The starting design was a 119-residue nanobody set against the UPF0102 protein DCP12_04020 from Hyphomicrobiales, covering part of a helix and a neighbouring strand.

Target sequence: MKNPKNKQKPDTQNTSKQNKVRRQQAFKQGRRAEAYARWVLCAKGYRLLVRNFRHPLGEVDLILRRGRLLVFVEVKFRADSDASAYAVSPAQWRRISAGARGFVARHPYYAGHVWRFDLFVVAAMGRFQHKKNFWRP

Starting nanobody: EVQLVESGGGLVQPGGSLRLSCAASGRTSSTLLYGWFRQAPGQEREFVALIVVAGGGTDYSDSAKGRFTISRDNAKNTVYLQMNSLKPEDTGVYFCAALLSGRSFLDYWGQGTQVTVSS

The two are predicted to dock like this:
Amino acid sequence: MKNPKNKQKPDTQNTSKQNKVRRQQAFKQGRRAEAYARWVLCAKGYRLLVRNFRHPLGEVDLILRRGRLLVFVEVKFRADSDASAYAVSPAQWRRISAGARGFVARHPYYAGHVWRFDLFVVAAMGRFQHKKNFWRP
Amino acid sequence: EVQLVESGGGLVQPGGSLRLSCAASGRTSSTLLYGWFRQAPGQEREFVALIVVAGGGTDYSDSAKGRFTISRDNAKNTVYLQMNSLKPEDTGVYFCAALLSGRSFLDYWGQGTQVTVSS
């Protein structure tokens, strides 16, 4: 993060390049957040089934199981330290739910499993929160 | 390969405290996280606490939250579990485990240290 103490930097000259750097940094941070989530969930006994599951009506970042529990996880990175202010819109949760239904439709073995929708947030300085059962459709 | 050696277990009265240590040696630079687990006789091993090496993030089981604290001394490659307000149901063998880069399971475990909470 830049610290602009004096207004000596010309904003307009860097706009396009700063946007590209921001997108590259966000992509790298998102990949790191997902890896973090996989590490923590593995240690907690969850078994990863699929990453980045895509469906025409939705998508799910991580799908895992533990026994008869099937868990659909949204992974978010927050640059600020206030992870409690993070919100996932109802529309985004509906897309995640649609992805979950698509996954089970393709894998009927899981039709009898209990579903849970979790949020995994990674913040600056390597902090994270695993919020179980964060959304109930 | 990573070797893990637990110590610090013992007998303590309810309400008491213990600090467990897990000394890691070998190829510790490839370790992604460390965890503490416990197992009572006749029961399955259960998760207690974890710490991720990069950034030091931690998480706890519901039974451990608020009473136990995991920490790590990077220079000594040692992971600690501070256990406060101990209860008889905390009795068991406590194991340290490590997840290494490239692995999908906790393949590296210590031998365990016995914790007994009893009057």

Residues are numbered sequentially along each chain, rather than by an antibody scheme. All structures and effects on binding came from computational prediction, not measurement.

On the target's helix, Trp39 met the binder's Leu32 and Leu33 (CDR1), Val52 (CDR2) and Leu99 (CDR3). Leu33 also reached target Ala43, while Val52 lay between target Tyr36 and the strand residue Phe128. The target's Lys44 rested against binder Phe47 and Leu50 and formed a salt bridge with Asp59. Mutations below are all in the binder, and each design was compared with the best so far, the baseline.

Leu99Phe+Phe105Leu exchanged side chains within CDR3, where Leu99 lay on target Trp39 and Phe105 grazed Cys42. The exchange was predicted to boost binding, and became the baseline. Phe99 settled on target Ala43 and Leu105 on Trp39 and Cys42, while binder Val52 left Trp39. The pair probably covered this nonpolar helix face better, though neither mutation can be credited alone.

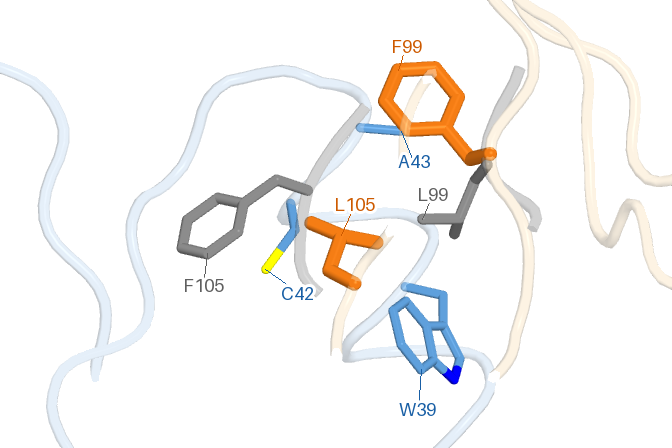
Leu99Phe+Phe105Leu by target Trp39, Cys42 and Ala43, with the old binder laid onto the new pose, old side chains gray, new ones orange and target residues blue. In every panel, a dashed line is a polar contact in that particular model; the text counts only contacts that most of the models share.

Leu32Trp+Gly55Leu enlarged a leucine resting on target Trp39 and a glycine skimming Met125. Predicted binding diminished sharply. Trp32 spread across target Tyr36, Trp39 and Val40, and Leu55 leaned on Met125. These added contacts do not explain the loss, but show that touching more surface need not mean fitting better.

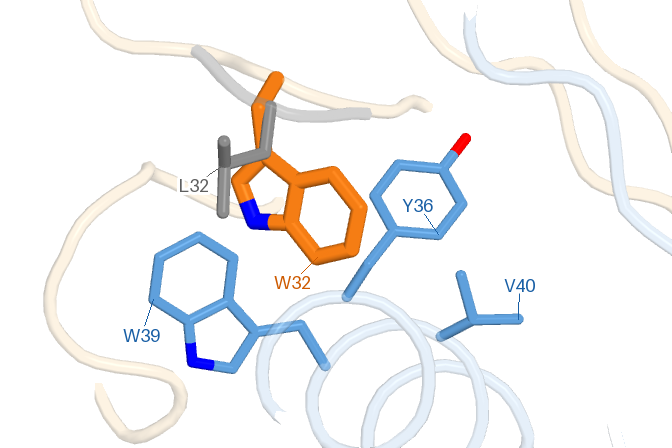
Leu32Trp with target Tyr36, Trp39 and Val40.

In Val52Leu+Leu100Tyr, the valine had contacted target Tyr36 and Phe128, while Leu100 had no consistent partner. Binding was predicted to stay about level, so the baseline stood. Leu52 met the same two rings and Tyr100 made no lasting contact, leaving the extra bulk with apparently little to do.

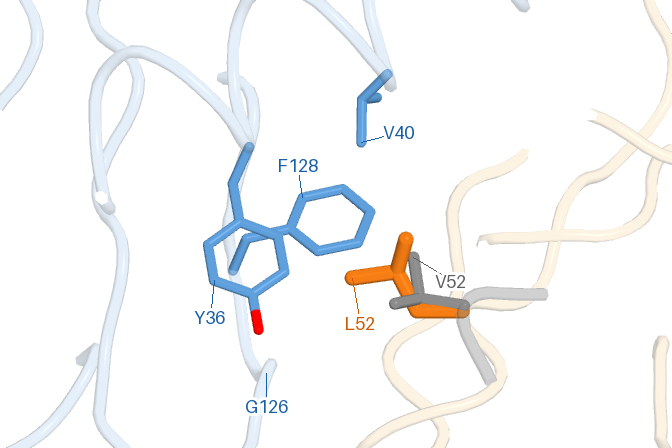
Val52Leu among target Tyr36, Val40, Gly126 and Phe128.

Asp59Thr+Leu105Met altered the aspartate that paired with target Lys44 and lay against Phe128, along with the leucine on Trp39 and Cys42. The prediction was for greatly diminished binding. No reliable pose emerged. Threonine cannot supply the salt bridge's negative charge, a plausible cause, although the methionine may have contributed.

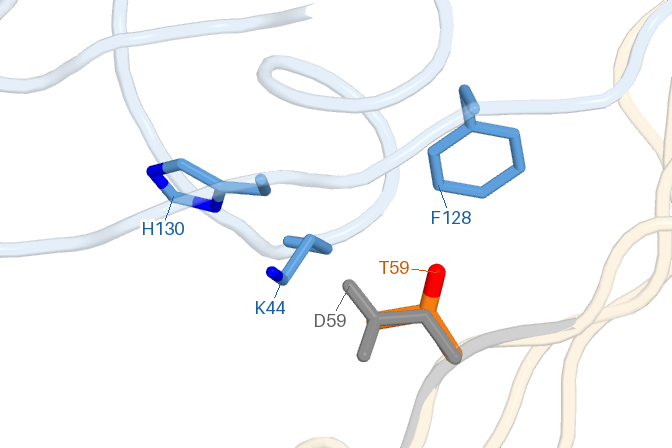
Asp59Thr on the earlier design's pose, near target Lys44, Phe128 and His130.

Leu32Ser+Asp59Tyr replaced the CDR1 contact with target Trp39 and the partner of Lys44. This design was also predicted to diminish binding severely, and could not be placed with confidence. Serine offers little nonpolar surface to a tryptophan ring, and tyrosine is bulky and uncharged, so either could have been responsible.

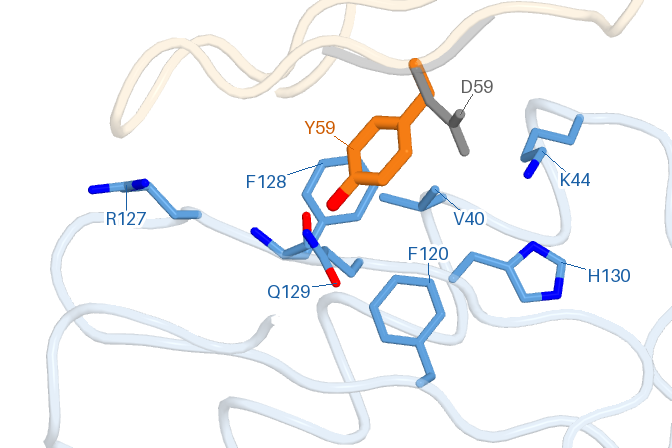
Asp59Tyr on the earlier design's pose, with nearby target residues including Lys44, Phe128 and His130.

Gly57Leu+Leu105Phe changed a CDR2 glycine that brushed target Gly126 and Phe128, and restored the original ring at the position facing Trp39 and Cys42. Predicted binding fell steeply, and the docking became uncertain. Position 57 may lack room for a side chain, or the loop may need glycine's backbone freedom.

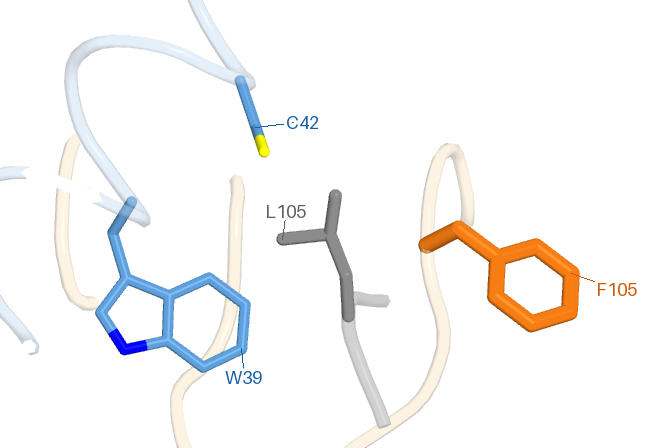
Leu105Phe on the earlier design's pose, beside target Trp39 and Cys42.

Leu33Val+Phe99Met involved two neighbours of target Ala43, the leucine also touching Val40. Predicted binding hardly moved, and the baseline was retained. Val33 contacted target Trp39 and Ala43, and Met99 spanned Trp39, Cys42 and Ala43. Binder Leu106 also reached Ala43, and the backbone of binder Ala54 hydrogen-bonded to target Tyr36. This patch seemed to accept more than one hydrophobic arrangement.

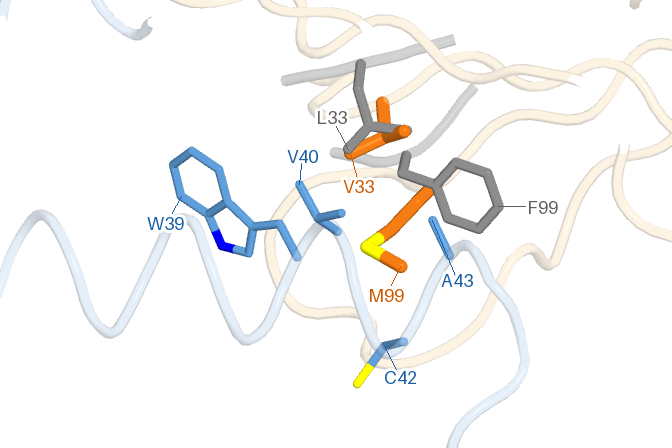
Leu33Val+Phe99Met facing target Trp39, Val40, Cys42 and Ala43.

Leu32Gln+Asp59Gly substituted the leucine on target Trp39 and the aspartate bridging to Lys44. A large drop in binding was predicted, with no trustworthy pose. A hydrophobic contact had turned polar and a charge pair had vanished, and their costs could not be separated.

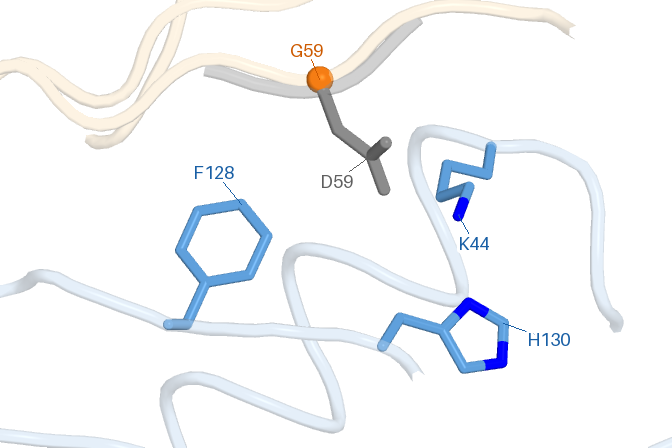
Asp59Gly on the earlier design's pose, near target Lys44, Phe128 and His130.

Leu50Phe+Ala54Ser changed a leucine nestled among target Val40, Lys44 and Phe128, and an alanine lightly touching Tyr36, Met125 and Gly126. The pair was predicted to diminish binding heavily, and its placement was unresolved. A rigid ring may have been too large for the leucine's niche between helix and strand.

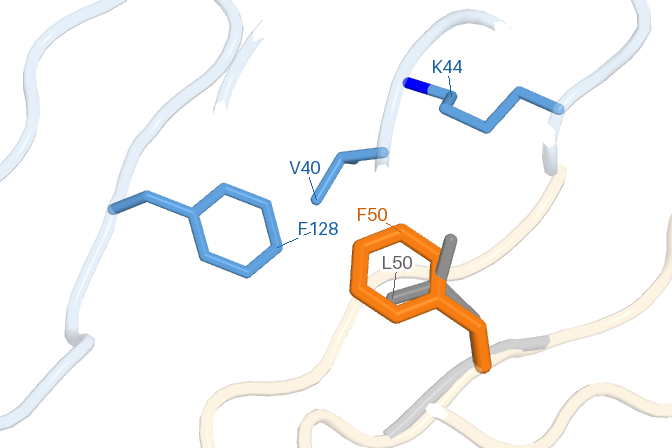
Leu50Phe on the earlier design's pose, among target Val40, Lys44 and Phe128.

Ala54Leu+Thr58Leu put leucines at that same alanine and at a threonine just reaching target Phe128. Binding was predicted to be much weaker. Both leucines kept only the faint contacts of their predecessors, so the added hydrophobic surface found no new packing. The contacts leave the size of the loss unexplained.

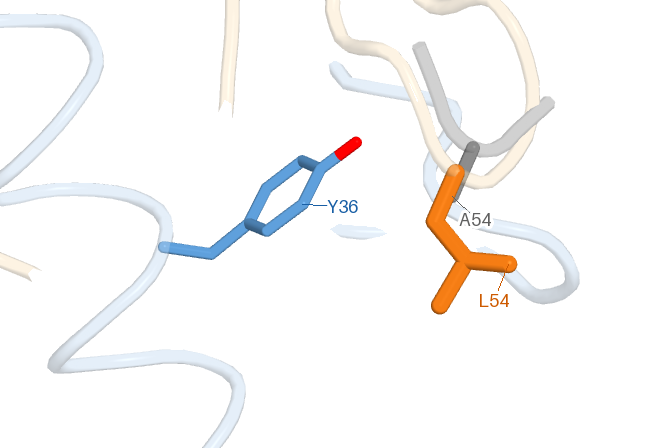
Ala54Leu beside target Tyr36.

Phe99Leu+Leu105Trp revisited the CDR3 residues lying on target Ala43 and on Trp39 and Cys42, respectively. The combination was predicted to diminish binding. Leu99 returned to target Trp39, Trp105 lay against Arg47 instead, and the Ala54 backbone bonded to Tyr36. Trading close coverage of Cys42 and Ala43 for these contacts was probably unfavorable.

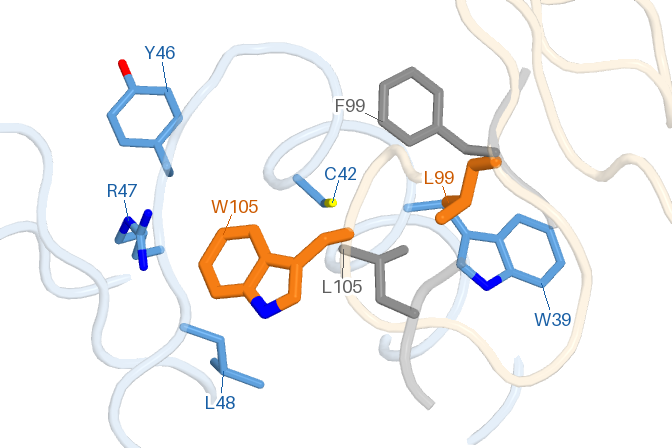
Phe99Leu+Leu105Trp near target Trp39, Cys42 and Arg47, with the old binder laid onto the new pose.

Val52Ile+Asp59Pro modified the valine between target Tyr36 and Phe128 and the aspartate facing Lys44. Predicted binding collapsed, leaving no dependable pose. Since leucine had been tolerated at 52, suspicion fell on the proline, which removes the charge and constrains the backbone.

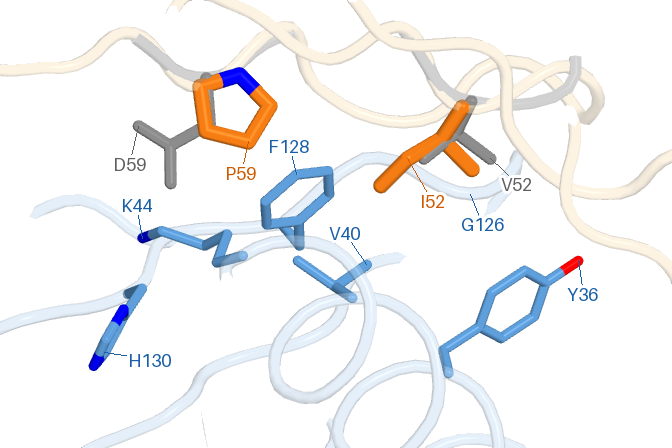
Val52Ile+Asp59Pro on the earlier design's pose, near target Tyr36, Lys44 and Phe128.

Gly57Tyr+Leu105Tyr replaced the glycine beside target Gly126 and Phe128 and the leucine on Trp39 and Cys42. The two tyrosines were predicted to diminish binding greatly, and no clear docking was found. Crowding at 57 was again plausible, though a hydroxyl on the nonpolar patch at 105 could also have hurt.

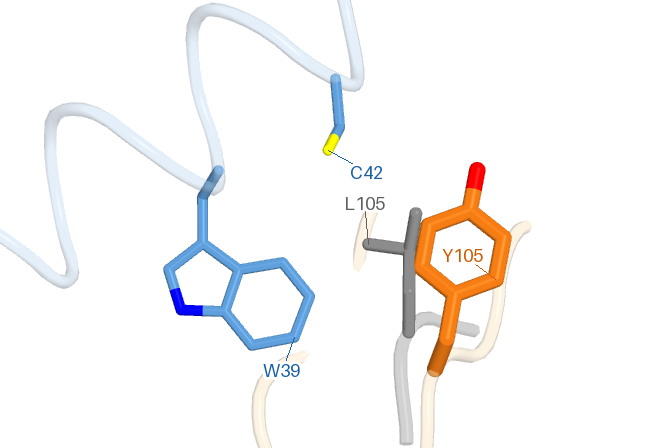
Leu105Tyr on the earlier design's pose, beside target Trp39 and Cys42.

Ala54Ser+Leu105Phe combined two earlier mutations, at the alanine near target Tyr36, Met125 and Gly126 and the leucine on Trp39 and Cys42. Predicted binding was essentially unchanged, and the baseline stayed. Ser54 kept the light contacts, and Phe105 still packed against Trp39. Their tolerance here pointed to their former partners, Leu50Phe and Gly57Leu, as the likelier causes of those losses.

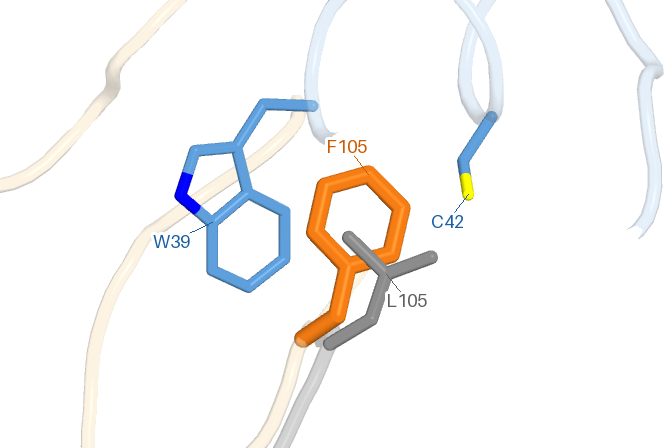
Leu105Phe with target Trp39 and Cys42.

Val52Ala+Gly102Ser trimmed the valine on target Tyr36 and Phe128 and changed a CDR3 glycine with no regular contact. This pair was predicted to boost binding and became the baseline. Ala52 only grazed target Tyr36, Gly126 and Phe128, Ser102 brushed Trp39, and binder Leu33 lost Ala43. The contacts offer no clear explanation, though alanine may have let the nanobody settle better, or serine may have steadied CDR3.

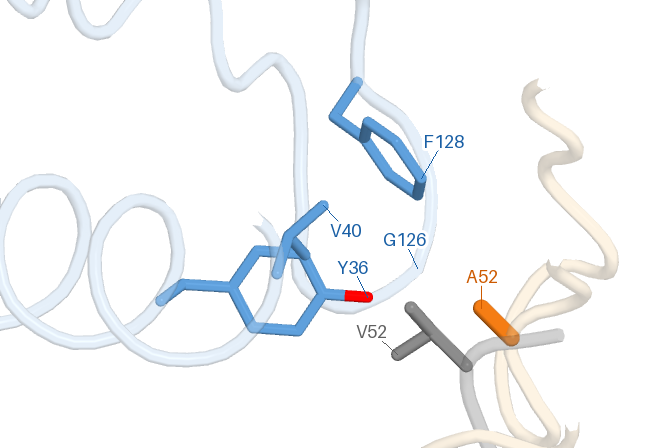
Val52Ala among target Tyr36, Val40, Gly126 and Phe128.

The best design thus carried Val52Ala+Leu99Phe+Gly102Ser+Phe105Leu. It was predicted to bind far better than the start, with moderate confidence in the modelled interface, which also showed binder Ser101 against target Trp39 and a salt bridge from framework Asp62 to target Lys132.

Final nanobody: EVQLVESGGGLVQPGGSLRLSCAASGRTSSTLLYGWFRQAPGQEREFVALIAVAGGGTDYSDSAKGRFTISRDNAKNTVYLQMNSLKPEDTGVYFCAAFLSSRSLLDYWGQGTQVTVSS

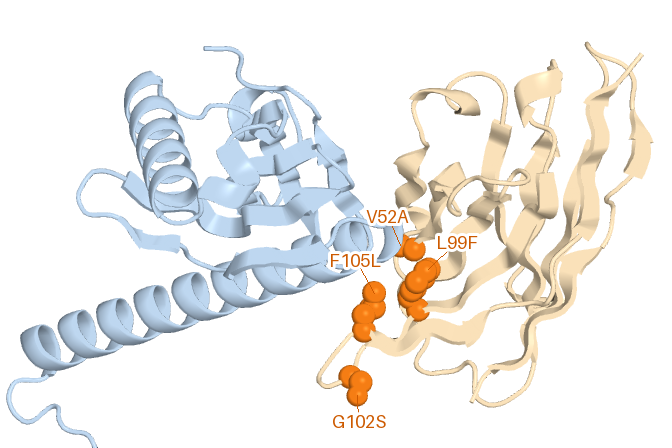
The final complex, with the target pale blue, the binder pale orange and side chains differing from the start as orange spheres.

For this target, the predictions favor hydrophobic coverage of the helix at Trp39, Val40, Cys42 and Ala43, supplied by binder Leu32, Leu33, Leu50, Phe99 and Leu105. There was some latitude, with Val33 plus Met99 tolerated, as was Phe105 alongside Ser54. Target Lys44 appears to want Asp59 for its charge, with Phe47 and Leu50 along its side chain. Every design lacking Asp59 fared far worse, although each carried a second mutation.

Facing target Tyr36 and the stretch from Met125 to Phe128, the predictions favor small residues: alanine at 52 (though leucine was tolerated), alanine or serine at 54, and glycine at 55 and 57. On the evidence of paired mutations, they argue against bulk at 54, 55, 57 and 58, a ring at 50, tryptophan or polar residues at 32, tryptophan or tyrosine at 105, and giving up the charge at 59.